User: How can a nanobody grip a site made mostly of loops, where nonpolar side chains mix with histidines, arginines and backbone groups that need hydrogen-bond partners? The target is a (2Fe-2S)-binding protein.

Target sequence: MPHPVAKRSAVPPGTTLRVEVDGVEVLLCNVDGEIYAVEDLCTHDGGPLDQGELQGCRIMCPRHGALFDVTSGRALTLPAVVPLPTYEVRIEGDDIFVEV

Starting nanobody: QVQLVESGGGSVQAGGSLRLSCAASGQTSSITYMGWFRQAPGKEREGVAALRVGSGTTYYADSVKGRFTVSLDNAKNTVYLQMNSLKPEDTALYYCAALVIIYLGEDDLENAQYWGQGTQVTVSA

Predicted starting complex, target first:
């Protein structure tokens, strides 16, 4: 029986929210009303992304400033070159569901 | 300030090899990482390979592991990308990048990314 990982209203546009889904740290990212889910783990050094700044569809790792595209996981700048894992998101009303 | 100039791009048939070079000039002693990104038409830029200056630690995107090798000649301030077993999906504009990280104190840092103009790699079937 699936249950929601967060309320959509808790993740306003331009913000992120870290949630744990089945043992995986997931960062929910609201890009202009659309919710994307990536692993909350910078692929450069393993640091969390949830304290980083979301700039449009790009999340900045706070440790060394690597940018990732949250819609695809792509690493966009040094020092990261490995993409983030991404996860499927389903919205029902105000409920967010994530498949890890 | 750091300037980056790529060379070595060109056209090659699938299965072939190319070696890209990127010469860095300016304040090169401040460079912490060098690496390669690529952008195919209609796609967003993606990471290919990176190298930490000093330690020599290398990083690769899964799509190029085992086929591409990044290396650095410190004496020439030049990073290389040896591309073997090329596939049509490797076709892209390849950019050299350099990252300068300046630690301003225990709690603070400043960083800057520098990019080359790009060199085209075209791999025909």
């Amino acid at each position: 029986m699936p249950h929601p990982v967060a309320k959509r209203s808790a993740v306003p546009p331009g913000t992120t929210l870290r949630v744990e889904v089945d043992g995986v740290e997931v960062l929910l990212c609201n890009v202009d009303g659309e919710i994307y889910a990536v692993e909350d783990l910078c692929t450069h050094d393993g640091g969390p992304l949830d304290q980083g700044e979301l700039q449009g569809c790009r999340i900045m790792c706070p440790r060394h400033g690597a940018l990732f595209d949250v819609t695809s996981g792509r690493a966009l700048t040094l020092p990261a070159v490995v993409p983030l894992p991404t996860y499927e998101v389903r919205i029902e009303g105000d409920d967010i569901f994530v498949e890890v | 300030q750091v300037q980056l100039v790529e060379s070595g791009g060109g056209s090659v048939q699938a299965g072939g090899s190319l070696r890209l070079s990127c010469a860095a000039s300016g304040q090169t002693s401040s460079i912490t990482y060098m690496g390669w990104f690529r952008q195919a038409p209609g796609k967003e830029r993606e990471g290919v390979a990176a190298l930490r200056v000093g330690s020599g630690t290398t990083y690769y995107a899964d799509s190029v592991k085992g086929r591409f090798t990044v290396s650095l000649d410190n004496a020439k301030n030049t990073v290389y990308l040896q591309m073997n077993s090329l596939k049509p999906e490797d076709t892209a504009l390849y950019y050299c990048a350099a990252l300068v990280i300046i630690y301003l104190g225990e709690d603070d840092l400043e960083n800057a990314q520098y990019w080359g103009q790009g060199t085209q790699v075209t791999v025909s079937a």

Model: It must cover nonpolar surface without stranding polar groups away from water. The structures here are computed, and every change in binding is a prediction, not a measurement. Numbering is sequential along each chain, with no antibody scheme, and all mutations are in the binder.

User: What does the first trial, p.Leu99Lys in CDR3, do?

Model: It is predicted to stabilize the complex and becomes the current lead. Leucine rests against target Leu78 and Pro79. Lysine keeps the Leu78 contact and hydrogen-bonds to the target backbone at Gly65 and Leu78, so its amine probably satisfies carbonyls that leucine cannot. Contacts also shift elsewhere, with binder Tyr33 reaching target Leu78.

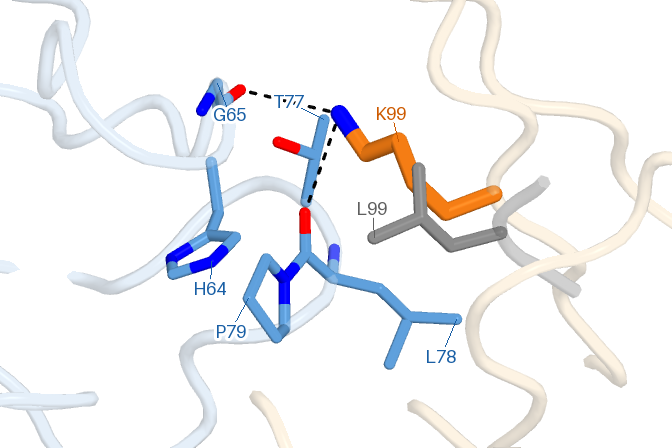
The p.Leu99Lys site, with the old side chain gray, the new one orange, and target residues including Gly65 and Leu78 blue. Each close-up shows one of several predicted models, with close polar atoms joined by dashes; the text counts only contacts that most of the models share.

User: And p.Lys99Arg?

Model: It ranks lower, so lysine stays. The variant cannot be placed reliably on the target. Arginine keeps the charge, but its broader tip may not fit where lysine meets the backbone.

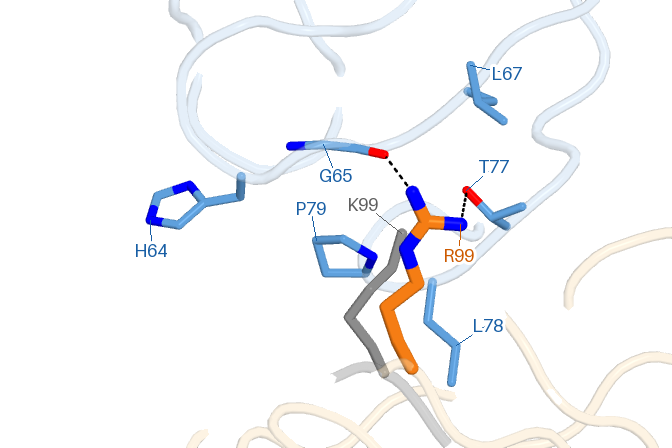
Mutation p.Lys99Arg beside target Gly65, Leu78 and Pro79.

User: What about p.Asn111Phe in CDR3?

Model: This is a predicted gain, and it is kept. Asparagine only grazes target Met60 and Gly65 in the current lead, whereas phenylalanine lies across Met60, Arg63, His64 and Gly65. The broad ring probably buries more of this patch.

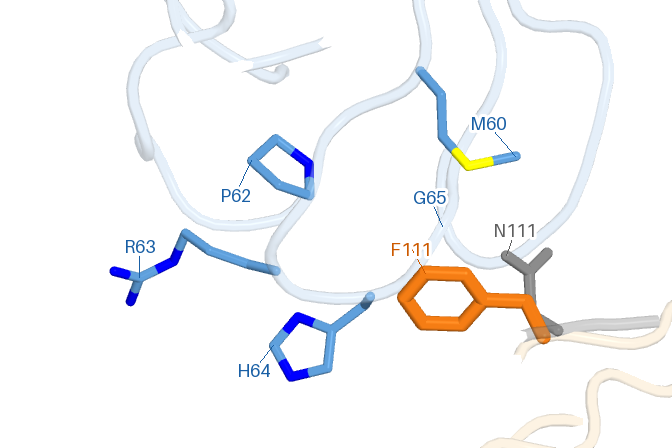
Mutation p.Asn111Phe with target Met60, Arg63, His64 and Gly65.

User: How does p.Tyr33Ile in CDR1 fare?

Model: It is predicted to bind far more weakly and is dropped. Tyrosine hydrogen-bonds to target His44 and lies against His44, His64, Leu78 and Pro79. A short, branched side chain probably cannot span them, though the variant has no dependable modelled arrangement to confirm this.

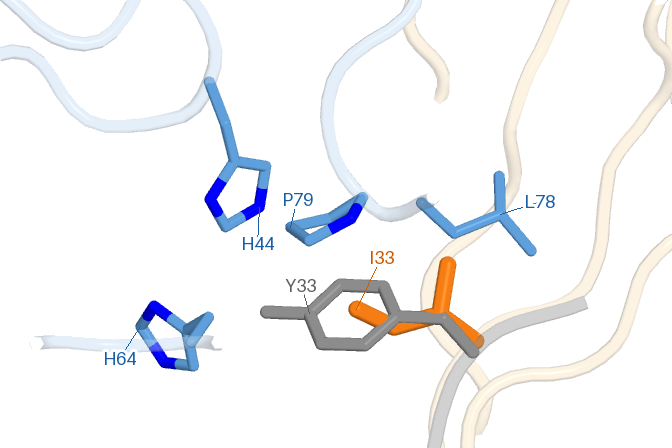
Mutation p.Tyr33Ile among target His44, His64, Leu78 and Pro79.

User: What about p.Tyr59Phe in CDR2 with p.Phe111His?

Model: The modelled interaction gets weaker, and neither is kept. Binder Phe59 still touches target His44 but lacks tyrosine's hydrogen bond. Binder His111 retains only target Met60, and binder Tyr33 loses target His64. Either mutation could be responsible.

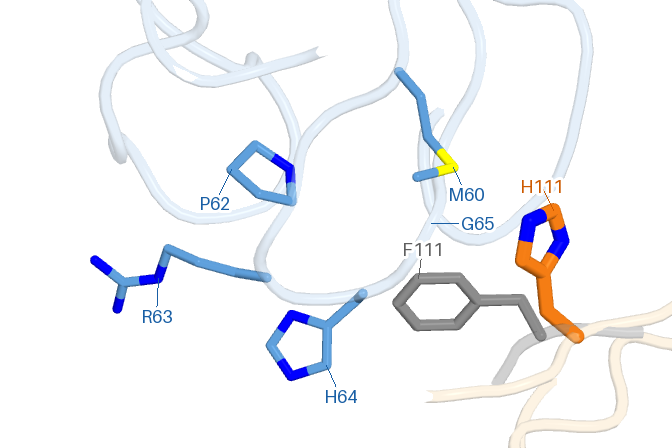
Mutation p.Phe111His near target Met60, Arg63 and His64.

User: And p.Tyr33Phe with p.Arg52Gln?

Model: The pair ranks higher and becomes the current lead. Binder Phe33 still meets target His44, His64, Leu78 and Pro79, suggesting that tyrosine's hydroxyl is dispensable. In CDR2, Arg52 skims target His64, while Gln52 has no lasting partner. The credit cannot be divided between them.

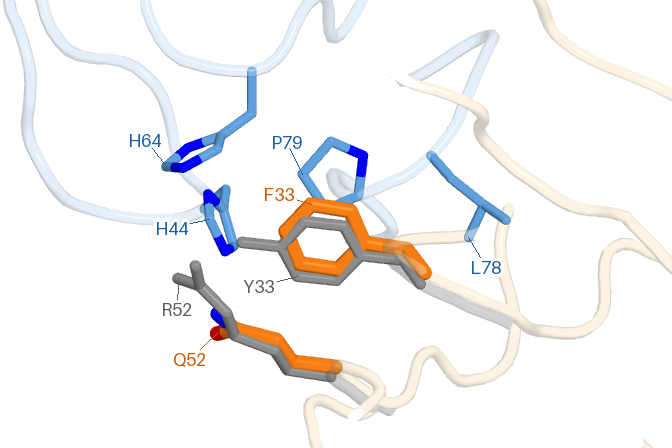
Mutations p.Tyr33Phe and p.Arg52Gln with target His44, His64, Leu78 and Pro79.

User: What follows from p.Tyr59His with p.Gln113Asn?

Model: This design is predicted to bind more tightly, and both carry forward. Binder His59 hydrogen-bonds to the backbone of target His44. The shorter Asn113 in CDR3 keeps target Thr77 but gives up glutamine's packing and backbone hydrogen bond at Leu78. Binder Lys99 loses a hydrogen bond to target Thr77, while binder Phe37 and Ala50 gain target Val81. A small reseating may outweigh the losses.

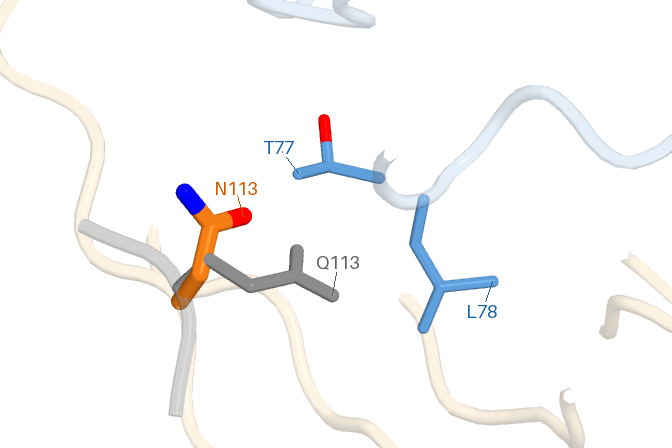
Mutation p.Gln113Asn beside target Thr77 and Leu78.

User: What about p.Met34Leu with p.Asp108Glu?

Model: Predicted binding is about the same, so the current lead stands. Either residue at binder position 34 only brushes target Leu78, and neither acid at 108 makes a persistent contact.

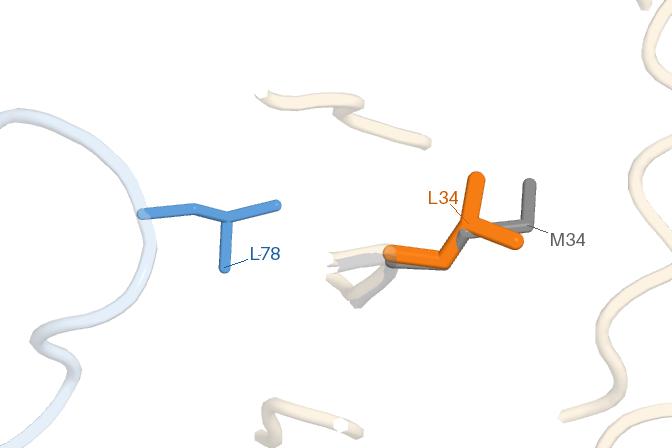
Mutation p.Met34Leu near target Leu78.

User: And p.His59Ala?

Model: It ranks about level, and histidine stays. Alanine loses the backbone hydrogen bond to target His44 and just reaches Val81. That bond apparently adds little, perhaps because water can replace it.

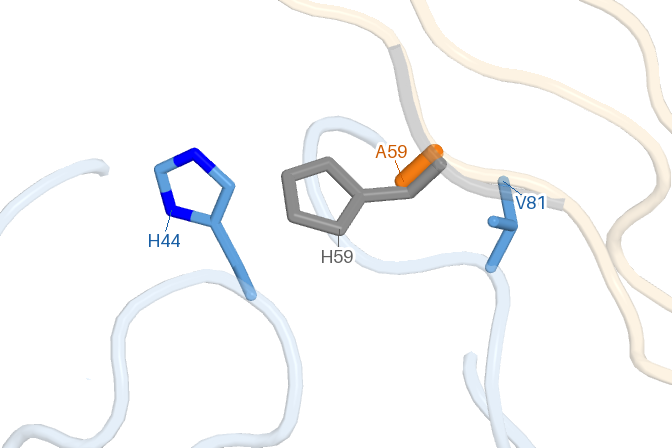
Mutation p.His59Ala with target His44 and Val81.

User: What does p.Met34Leu do alone?

Model: The modelled interaction is essentially unchanged, and the mutation is set aside. Contact with target Leu78 stays marginal, and binder Ala50 loses target Val81 at no evident cost.

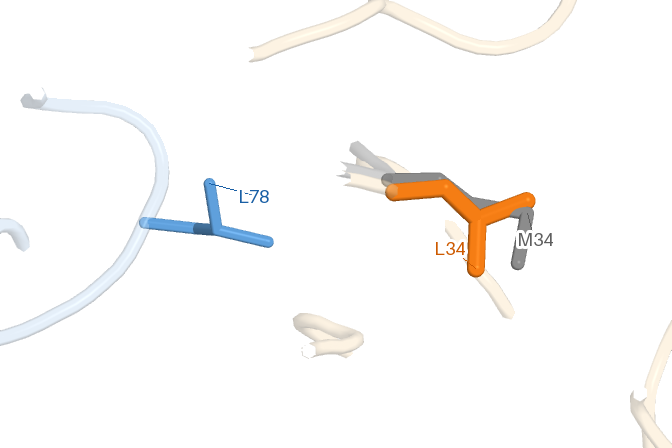
The single mutation p.Met34Leu beside target Leu78.

User: How about p.Asn113Leu?

Model: It is a large predicted loss, so asparagine remains. Both side chains sit against target Thr77, so the contacts do not explain the result.

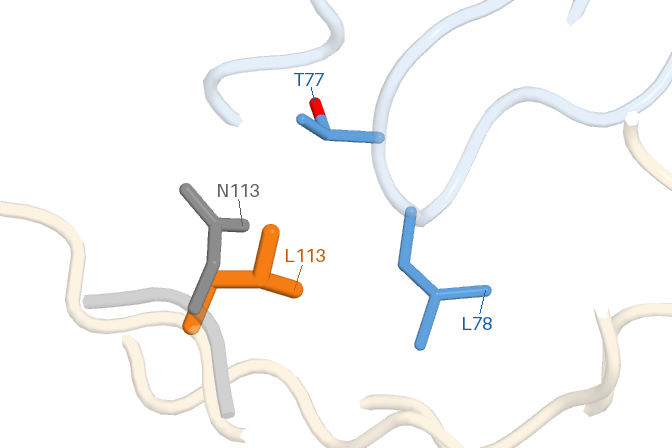
Mutation p.Asn113Leu near target Thr77 and Leu78.

User: And p.Asp108Glu alone?

Model: The ranking hardly moves, and the current lead is retained. The longer side chain keeps its charge and still finds no stable partner on the target.

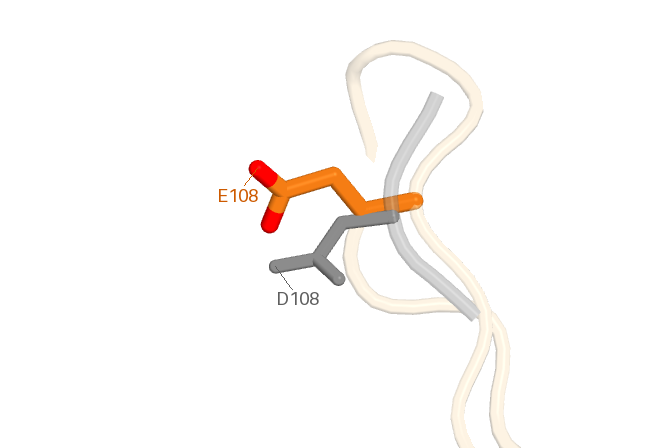
Mutation p.Asp108Glu, with no target residue close enough to draw.

User: What happens with p.Phe33Trp?

Model: It is predicted to destabilize the complex and is discarded. Tryptophan holds target Leu78 and Pro79 but loses His44 and His64. The larger ring system probably cannot settle against the histidines as phenylalanine does.

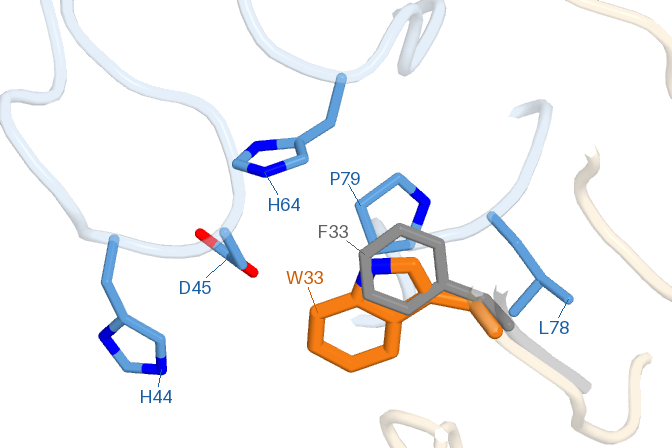
Mutation p.Phe33Trp among target His44, His64, Leu78 and Pro79.

User: And p.Gly35Ile in CDR1?

Model: It ranks far lower, so glycine stays. Glycine lies just within reach of target Leu78, and the variant yields no trustworthy placement. Isoleucine may occupy space that Leu78 needs.

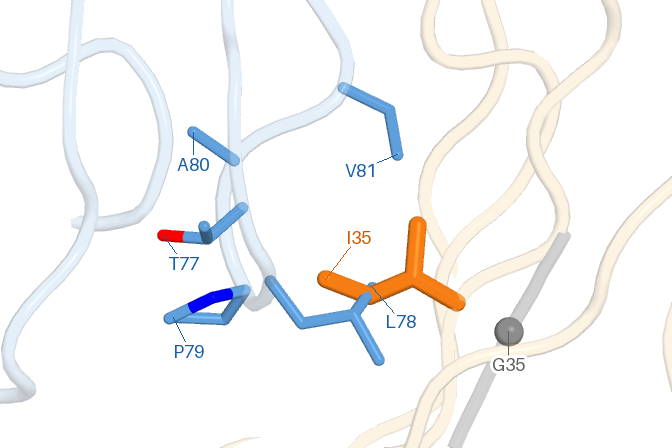
Mutation p.Gly35Ile laid onto the earlier design's pose, with target Thr77, Leu78, Pro79 and Val81.

User: What about a trial combining p.Gln52Ile, p.Ala98Asn, p.Lys99Tyr and p.Ile101Tyr?

Model: The modelled interaction gets much weaker, and all are dropped. In the current lead, binder Lys99 bonds to the target backbone, Ile101 meets target His64, Ala98 skims target Leu78, and Gln52 is unengaged. The variant's position on the target is uncertain. Losing the amine and adding bulky rings are plausible causes, but no mutation can be singled out.

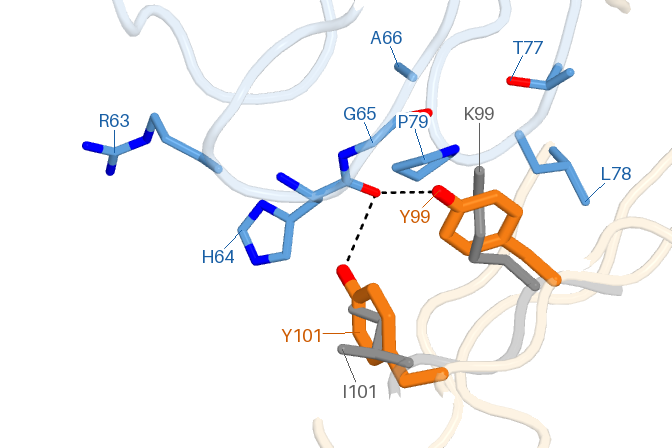
Mutations p.Lys99Tyr and p.Ile101Tyr with target His64, Gly65 and Leu78.

User: And p.Met34Leu, p.Gly56Asp, p.His59Asn and p.Ala112Glu together?

Model: They give a predicted gain and form the current lead. Binder Asn59 trades the backbone hydrogen bond for glancing contact with target His44 and Val81. Binder Leu34 stays at the fringe of target Leu78, and positions 56 and 112 remain without firm contacts. Added negative charge might matter, but the contacts offer no explanation.

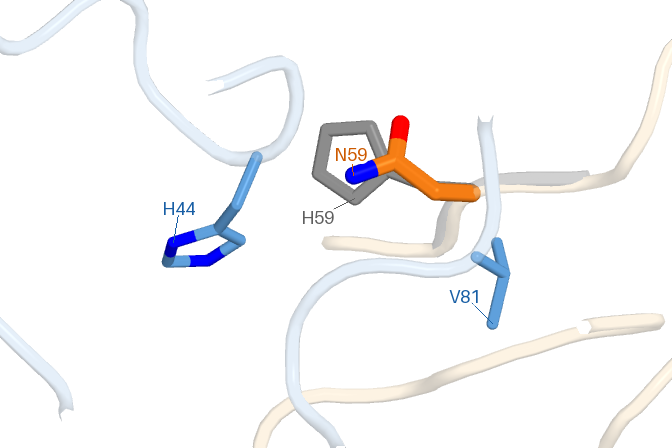
Mutation p.His59Asn beside target His44 and Val81.

User: What about p.Phe33Leu with p.Leu34Val?

Model: The pair is predicted to destabilize the complex greatly and is not kept. Binder Leu33 retains target Leu78 and Pro79 but loses His44 and His64, while binder Val34, like leucine, only brushes Leu78. Binder Phe37 also loses target Val81, and binder Arg45 its backbone hydrogen bond to target Arg74. The missing ring is a likely cause, though valine may contribute.

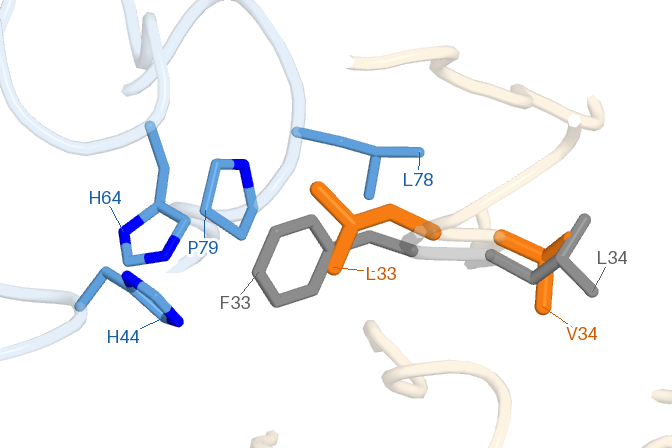
Mutations p.Phe33Leu and p.Leu34Val with target His44, His64, Leu78 and Pro79.

User: Which design ranks highest overall?

Model: The one carrying p.Tyr33Phe, p.Met34Leu, p.Arg52Gln, p.Gly56Asp, p.Tyr59Asn, p.Leu99Lys, p.Asn111Phe, p.Ala112Glu and p.Gln113Asn. It ranks far higher than the start, with a confidently predicted interface.

Final sequence: QVQLVESGGGSVQAGGSLRLSCAASGQTSSITFLGWFRQAPGKEREGVAALQVGSDTTNYADSVKGRFTVSLDNAKNTVYLQMNSLKPEDTALYYCAAKVIIYLGEDDLEFENYWGQGTQVTVSA

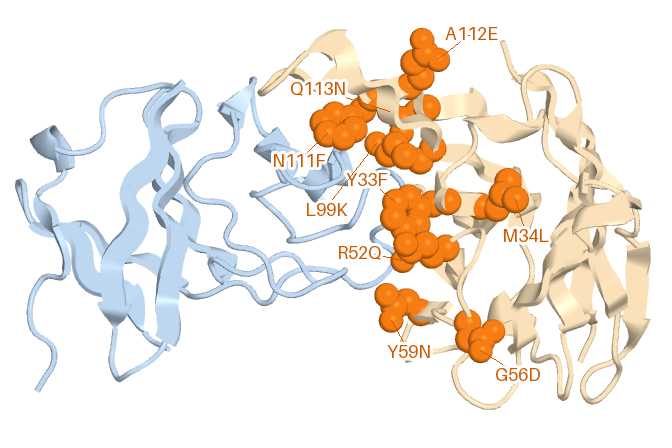
The whole final complex, with the target pale blue, the binder pale orange, and side chains that differ from the start as orange spheres.

User: What does this target want from a binder?

Model: The predictions favor phenylalanine at binder position 33, bridging target His44, His64, Leu78 and Pro79, and another at 111, covering target Met60 and Arg63 through Gly65. They favor lysine at 99, bonding to the target backbone at Gly65 and Leu78, and asparagine over leucine at 113, beside target Thr77. In support, binder Ile101 meets target His64, and framework Phe37 covers target Leu76 through Leu78 and Val81. Binder Glu44 forms a salt bridge with target Arg74.

Binder positions 59 and 108 appear tolerant, as does leucine at 34. The predictions disfavor aliphatic residues or tryptophan at 33, arginine at 99, and the bulk of isoleucine in place of Gly35.